# Side-chain replacements in a nanobody directed at a DUF2288 protein

The target is a DUF2288 domain-containing protein from Cyanophyceae: MSDLREQLKTGFGESEWEDLAPHAGRDAIIVVHPSLDLLMVGEAIATDNTALVSQWMEGTLVRKPTKEELTDWSKAKGQKFPTLIVQPFVLVNYDRVED

The starting binder is a 123-residue nanobody: EVQLVESGGGLVKPGGSLRLSCAASGRTDSIFRMAWFRQAPGKEREFVSAIAYRGNTHYADSVKGRFTISRDNAKNSLYLQMNSLRAEDTAVYYCAARSWPSRVDTAEKYDYWGQGTLVTVSS

The two are predicted to dock like this:
């Protein structure tokens, strides 16, 4: 139902490291590749669509942050991340781009 | 850092009922999926049922229609109502939890486990 998607939109926003750090500490951050829509991924999690989530994980489009990424984020003052709260998780659009 | 404690096991006659409980404590604020597994003597640990944070459920075919899983997120508790029990339901029942929203029926994917509670179905 579109009601779930509208409810999820209320948790959409932008975060900085200070907002994310407590969630990293409880291992609740999910990194979503920017090619995927946060609301689409959030809906799949909220409806327990395990086949889609597993497929995205196999393709490395949905994953946990690495320790290196968390360290980098903690040092990148002012960096902002599109985020979506889908309890118990915080989804973050991010992809590390090489120079 | 998550502790799971099962209760409610015991001896029951075929056709009877039992209700299992599992209390979660510690860092429970990222638990997404809770599940019941069981292990009969000499057998591998077998998936019974799982429930996601929002209440979506999965059941093994062997227990569908007889068992009902539920959870109370406010109390960090998991329940299994077992009806129409059969001798083949005899096992140690384990509570498990996972902080990740992927596949549900594979024991290796669960991060936290309880000590188990024995259910014996016997005349």
């Amino acid at each position: 139902m579109s009601d779930l998607r509208e409810q999820l939109k209320t948790g959409f926003g932008e975060s900085e490291w200070e907002d994310l750090a407590p969630h990293a500490g409880r291992d609740a951050i999910i990194v979503v590749h920017p090619s995927l829509d946060l609301l689409m991924v959030g809906e799949a999690i909220a409806t327990d669509n395990t086949a889609l989530v597993s497929q995205w994980m196999e393709g490395t489009l949905v994953r946990k942050p690495t320790k290196e990424e968390l360290t980098d984020w903690s040092k990148a003052k002012g960096q902002k991340f599109p985020t979506l709260i889908v309890q118990p998780f915080v989804l973050v659009n991010y992809d590390r781009v090489e120079d | 850092e998550v502790q799971l404690v099962e209760s409610g096991g015991g001896l029951v006659k075929p056709g009877g009922s039992l209700r299992l409980s599992c209390a979660a404590s510690g860092r429970t604020d990222s638990i997404f999926r809770m599940a019941w597994f069981r292990q009969a003597p000499g057998k591998e640990r077998e998936f019974v049922s799982a429930i996601a944070y929002r209440g979506n459920t999965h059941y093994a075919d062997s227990v569908k229609g007889r068992f009902t899983i539920s959870r109370d997120n406010a109390k960090n508790s998991l329940y299994l109502q077992m009806n129409s029990l059969r001798a083949e339901d005899t096992a140690v029942y384990y509570c498990a939890a996972r902080s990740w929203p992927s596949r549900v029926d594979t024991a290796e994917k669960y991060d936290y486990w309880g000590q188990g509670t024995l259910v014996t179905v016997s005349s």

The site combines nonpolar target residues, including Ile30, Ile45, Met57, Pro88 and Phe89, with the charged Arg26 and Asp48. The binder initially covers the nonpolar group with Phe32 in CDR1 and Trp100 and Pro101 in CDR3. CDR1 also reaches both charged residues, while CDR2 lies against target Ala46 to Asp48 and Gln87.

Numbering is sequential along each chain and follows no antibody scheme. All structures and binding effects described here are computed, not measured.

## 1. Positions 29 and 103

Relative to the starting design, replacing Asp29 with Ala and Arg103 with Tyr is predicted to weaken the association greatly. Asp29 in CDR1 rests against target Arg26 and forms a backbone hydrogen bond with it, whereas Arg103 in CDR3 only grazes target Thr50 and Ser54. The candidate cannot be placed reliably, so its contacts are unknown.

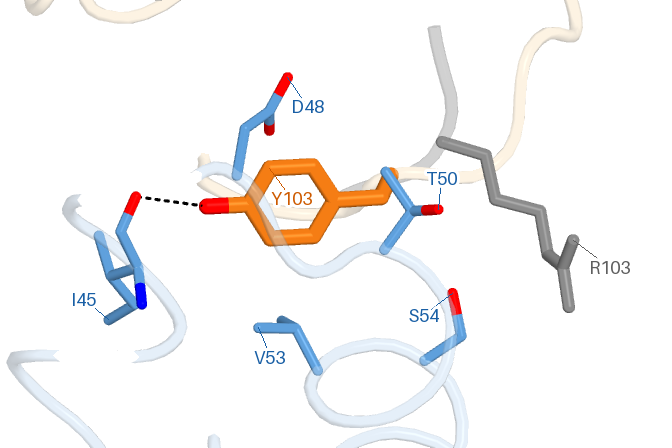
Arg103 (gray) to Tyr (orange), with target Ile45, Asp48, Thr50, Val53 and Ser54 in blue. In every panel, a dashed line is a polar contact in that particular model; the text goes by what most predictions agree on, which may be fewer bonds.

## 2. Positions 29 and 54

With Asp29 to Gln and Arg54 to Met, affinity will probably decrease. Each replacement removes a charge, one beside target Arg26 and the other where CDR2 meets target Ala46. No dependable structure emerges to separate their effects.

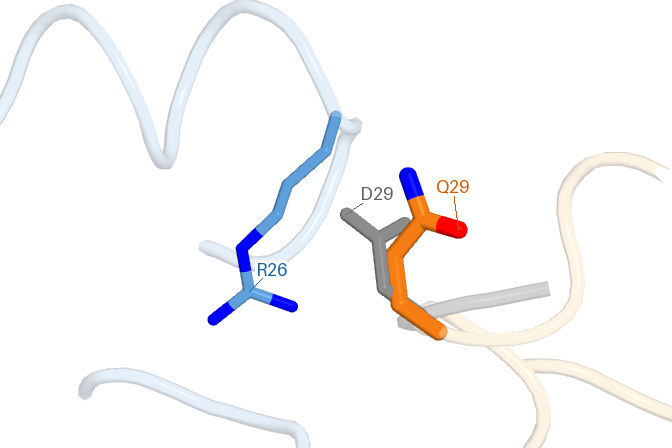
Asp29 to Gln, beside target Arg26.

## 3. Position 32

Phe32 to Tyr is likely a setback. The original ring sits against target Ile45, Pro88 and Phe89. An added hydroxyl may be costly to bury among these nonpolar groups, although the new ring's placement is uncertain.

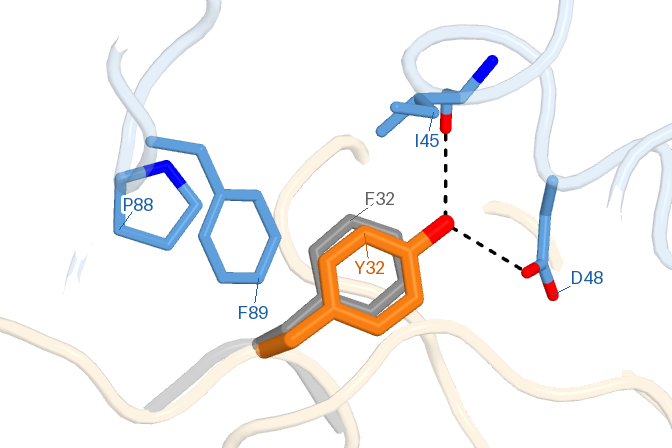
Phe32 to Tyr, among target Ile45, Asp48, Pro88 and Phe89.

## 4. Position 54

With Arg54 to Tyr, predicted binding weakens. A flexible cation lying on target Ala46 gives way to a neutral aromatic ring. The modelled complex is too uncertain to explain the loss in this background.

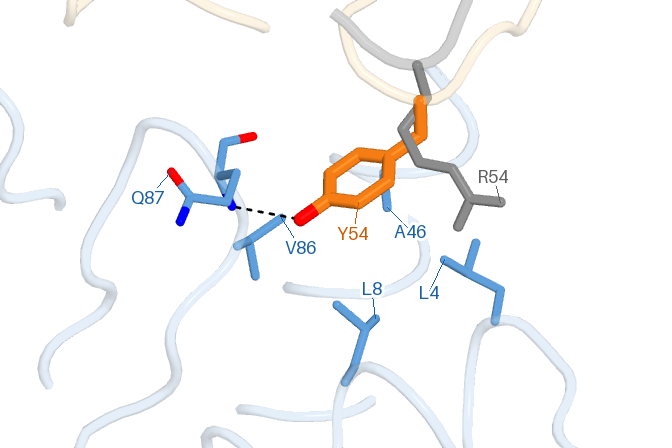
Arg54 to Tyr, near target Leu4, Ala46, Val86 and Gln87.

## 5. Positions 33, 56, 103 and 104

Computed binding after Arg33 to Tyr, Asn56 to Phe, Arg103 to Gly and Val104 to Ile is stronger. In CDR1, Tyr33 exchanges a salt bridge with target Asp48 for a hydrogen bond and packing. In CDR2, Phe56 gives up a hydrogen bond to the backbone of target Thr47 and lies across Thr47 and Asp48, while binder Ala52 loosens from Asp48.

In CDR3, Gly103 makes no lasting contact, and Ile104 meets target Thr50 more fully than valine does. Added packing may outweigh the lost polar interactions, but no replacement can be credited alone. All four are carried forward as the running best.

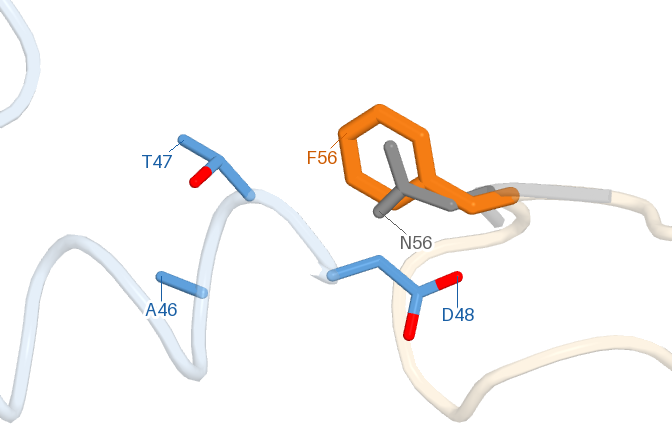
Asn56 to Phe, beside target Ala46, Thr47 and Asp48.

## 6. Positions 27, 29, 52 and 101

Relative to the running best, Arg27 to Gln, Asp29 to Trp, Ala52 to Arg and Pro101 to Phe sharply weaken the modelled association. Arg27 and Asp29 normally engage target Gly25 and Arg26, Ala52 lies near target Asp48, and Pro101 fits against target Ile30, Ile45, Val53 and Phe89. Three side chains grow, so crowding is plausible, but no reliable structure confirms it.

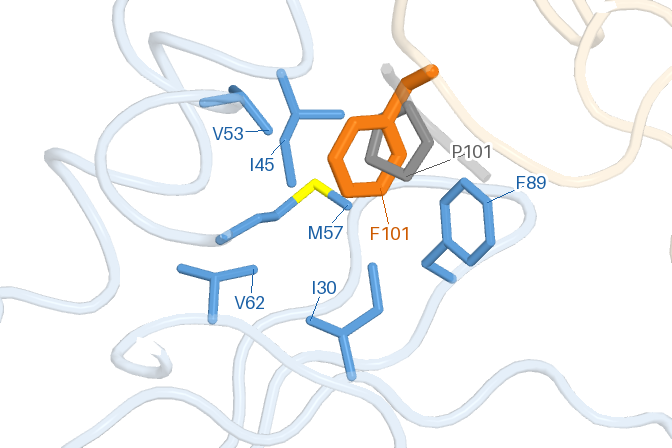
Pro101 to Phe, among target Ile30, Ile45, Val53 and Phe89.

## 7. Positions 29, 55, 56 and 109

Given Asp29 to Ser, Gly55 to Ala, Phe56 to Gly and Lys109 to Arg, affinity will probably fall steeply. Binder positions 55 and 109 have no persistent target contact beforehand. The new arrangement is unresolved, but losing the ring over target Thr47 and Asp48, or the carboxylate near target Arg26, could contribute.

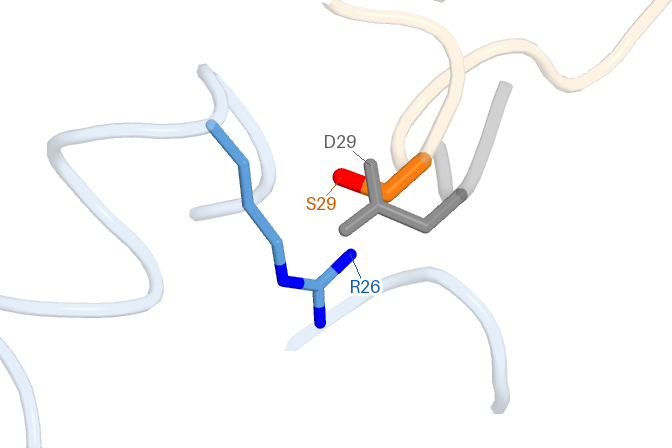
Asp29 to Ser, beside target Arg26.

## 8. Positions 31, 53, 56 and 99

Combining Ile31 to Lys, Tyr53 to His, Phe56 to Gly and Ser99 to Met is likely a major setback. Ile31 and Ser99 only brush target Pro88 and Phe89, respectively. The damage may instead lie in CDR2, where one ring vanishes and another, on target Gln87 and Pro88, shrinks. The candidate's own contacts cannot be established.

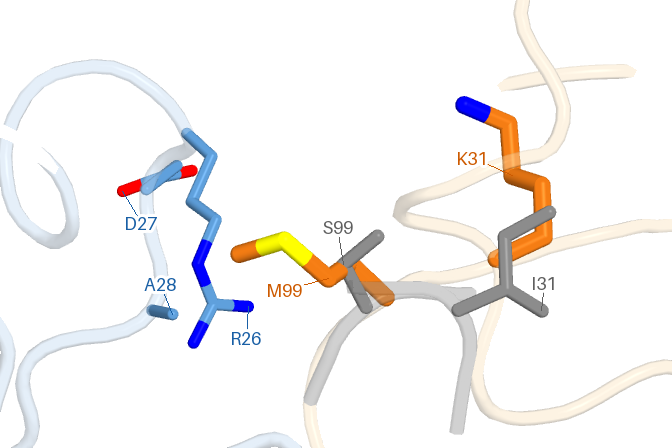
Ser99 to Met and Ile31 to Lys, with target Arg26, Asp27 and Ala28.

## 9. Positions 53 and 101

With Tyr53 to Phe and Pro101 to Phe, binding is expected to weaken greatly. The first removes a hydroxyl from the ring beside target Gln87. The second replaces a compact, loop-stiffening residue on the nonpolar patch with a bulky one. Shape may matter there as much as hydrophobicity, though no trustworthy complex is available to show it.

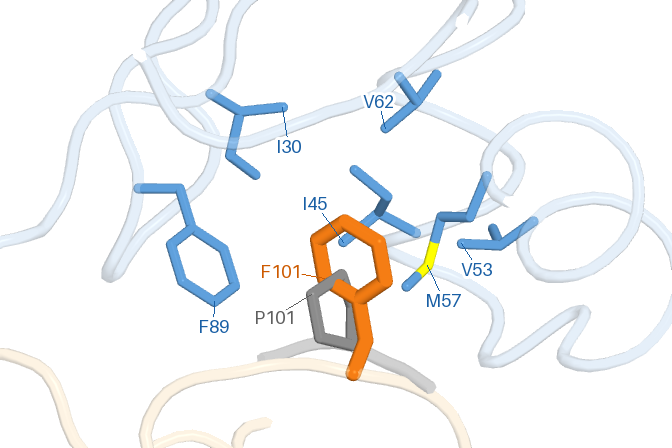
Pro101 to Phe, with target Ile30, Ile45, Val53, Met57, Val62 and Phe89.

## 10. Position 104

Predicted binding after Ile104 to Leu is stronger. Both isomers rest on target Thr50, so the contacts do not explain the gain; branching farther from the backbone may simply fit this helix better. Leu104 joins the running best.

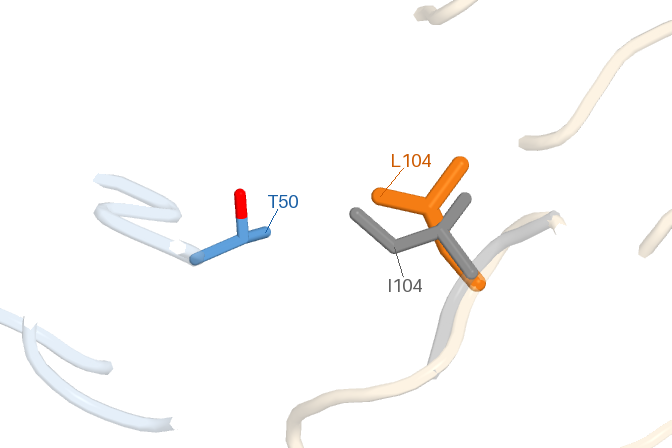
Ile104 to Leu, beside target Thr50.

## 11. Positions 53 and 102

Against the running best, Tyr53 to Lys and Ser102 to His greatly weaken the computed association. His102 in CDR3 presses on target Ser54 and Met57, which serine only skims. However, Lys53 keeps target Pro88 while losing Gln87, and binder Asp29 loses its hydrogen bond to target Arg26. These losses may exceed the gain.

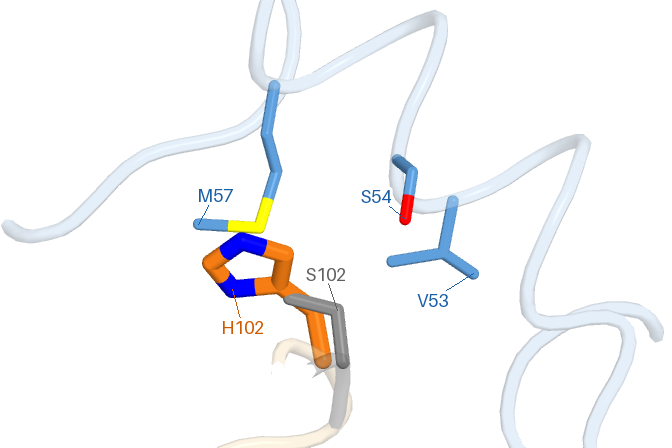
Ser102 to His, with target Val53, Ser54 and Met57.

## 12. Position 31

In the event of Ile31 to Asp, affinity will probably drop sharply. This CDR1 position loses only a marginal contact with target Pro88, and binder Ser102 even gains packing on target Val53 and Ser54. The contacts leave the result unexplained, though the new charge might disturb the loop.

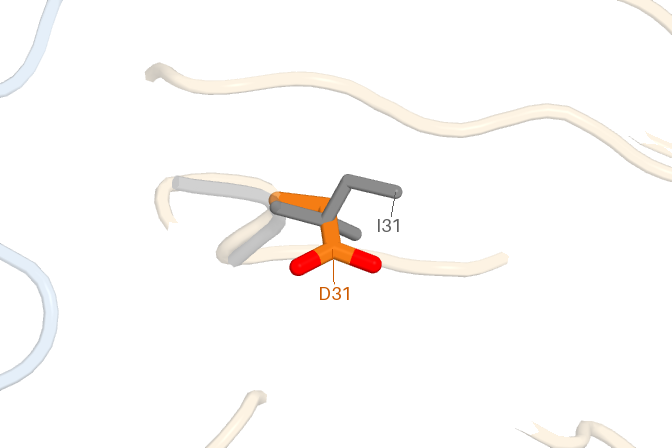
Ile31 to Asp, with no target residue near enough to draw.

## 13. Positions 29, 33, 56 and 99

Together, Asp29 to Arg, Tyr33 to Trp, Phe56 to Leu and Ser99 to Lys are likely a large setback. Packing persists, with Leu56 on target Thr47 and Asp48 and Trp33 also reaching target Thr50, while Lys99 makes only glancing contacts. Positions 29 and 33 lose their hydrogen bonds, however, and Arg29 may repel target Arg26.

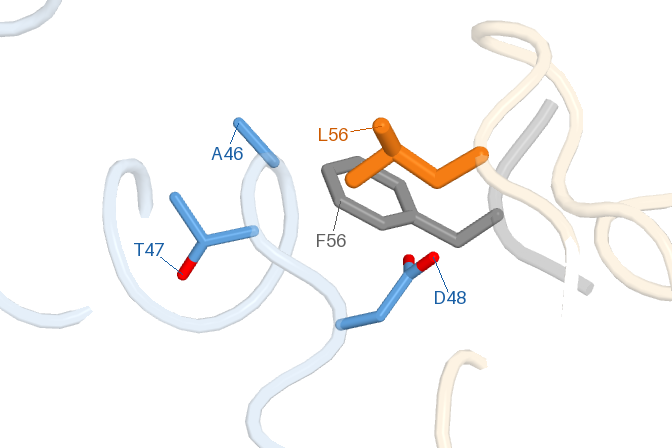
Phe56 to Leu, beside target Ala46, Thr47 and Asp48.

## 14. Positions 52 and 102

With Ala52 to Lys and Ser102 to Tyr, modelled binding weakens severely. Lys52 forms a salt bridge with target Asp48, and Tyr102 covers target Thr50, Val53 and Met57, but the binder shifts. Despite some new contacts elsewhere, its Phe32 leaves target Ile45, and its Asp29 and Tyr33 lose their hydrogen bonds. The larger side chains seem to be accommodated at the expense of the existing fit.

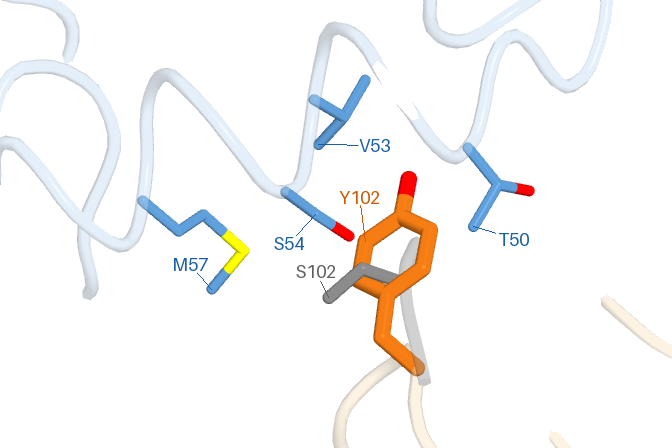
Ser102 to Tyr, with target Thr50, Val53, Ser54 and Met57.

## 15. Positions 27 and 32

Binding after Arg27 to Gln and Phe32 to Trp is predicted to be about the same. Gln27 loses the hydrogen bond to the backbone of target Gly25, Trp32 retains target Ile45, Pro88 and Phe89, and binder Ser102 settles onto target Val53. Both CDR1 replacements may be tolerated, or their effects may cancel. Neither is kept.

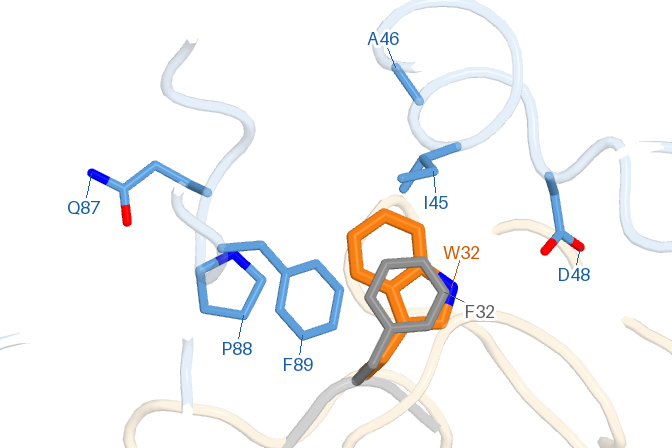
Phe32 to Trp, among target Ile45, Pro88 and Phe89.

## 16. Positions 29, 30, 31 and 100

Relative to the running best, Asp29 to Leu, Ser30 to Tyr, Ile31 to Val and Trp100 to Ala are expected to weaken the association greatly. Trp100 spans target Ile30, Met57 and Val62 to Lys64, whereas alanine scarcely reaches Met57. Leu29 and Tyr30 touch target Arg26 without the former hydrogen bonds, and Val31 remains peripheral. New contacts from binder Ser99 and Pro101 apparently cannot compensate.

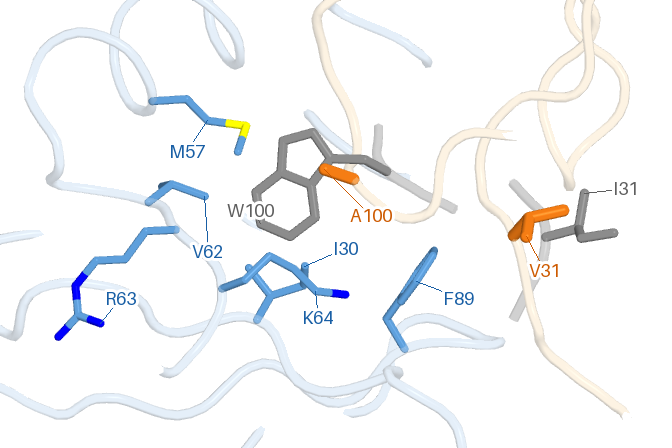
Trp100 to Ala and Ile31 to Val, with target Ile30, Met57, Val62 to Lys64 and Phe89.

## 17. Position 29

With Asp29 to Tyr, affinity will probably decrease a great deal. The backbone hydrogen bond and packing with target Arg26 both survive, so lost contacts are no explanation. A small acidic side chain may be preferred for its attraction to that arginine.

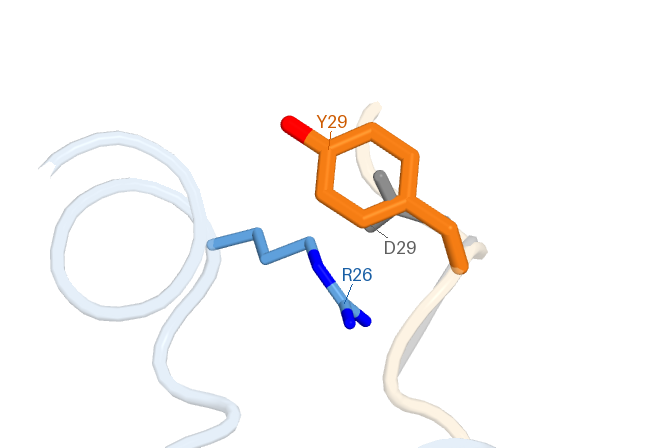
Asp29 to Tyr, beside target Arg26.

## 18. Positions 54 and 102

Pairing Arg54 to Tyr with Ser102 to Leu is likely a large improvement. Where arginine meets only target Ala46, Tyr54 also reaches Leu4, Val86 and Gln87, hydrogen bonding to the Gln87 backbone. Leu102 replaces serine's faint contacts with packing along the target helix at Thr50, Val53 and Ser54. Binder Phe56 trades target Asp48 for Ala46, while Tyr53 and Pro101 release target Pro88 and Ile45, respectively.

Both replacements are kept. Because Tyr54 alone fares worse in the starting design, any benefit from it may depend on Leu102 or the intervening changes.

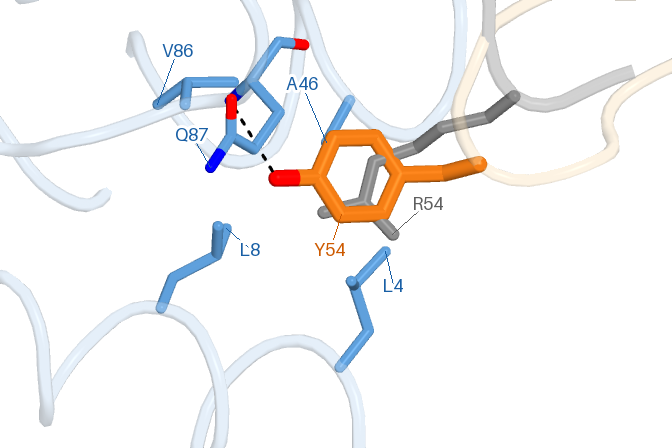
Arg54 to Tyr, with target Leu4, Leu8, Ala46, Val86 and Gln87.

## The final design and the preferences of the site

Candidate 18 is the best overall, with predicted binding far stronger than at the start. It carries Tyr33, Tyr54, Phe56, Leu102, Gly103 and Leu104: EVQLVESGGGLVKPGGSLRLSCAASGRTDSIFYMAWFRQAPGKEREFVSAIAYYGFTHYADSVKGRFTISRDNAKNSLYLQMNSLRAEDTAVYYCAARSWPLGLDTAEKYDYWGQGTLVTVSS

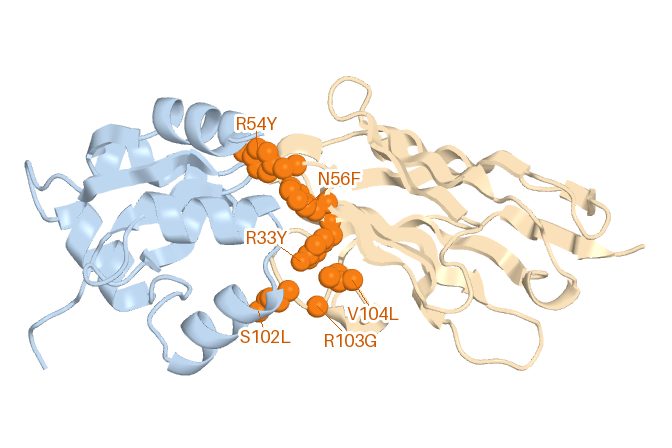
The final complex, with the target pale blue, the binder pale orange and side chains that differ from the start as orange spheres.

The predictions favor a nonpolar core of binder Phe32, Trp100 and Pro101 over target Ile30, Ile45, Met57, Pro88 and Phe89. Around it, they favor a ring at binder position 33 that can hydrogen bond to target Asp48, aromatics at 53, 54 and 56, and leucines at 102 and 104 against the target's Thr50 helix. Among the gains, only Leu104 is tested in isolation.

They also favor retaining binder Asp29 and Ile31, although neither is a prominent contact in the final complex. Single replacements argue against tyrosine at 29 or 32 and aspartate at 31. Combined replacements argue, less directly, against stripping the rings from 53, 56 or 100, enlarging Pro101, and adding bulk at 52 and 102 that displaces the binder.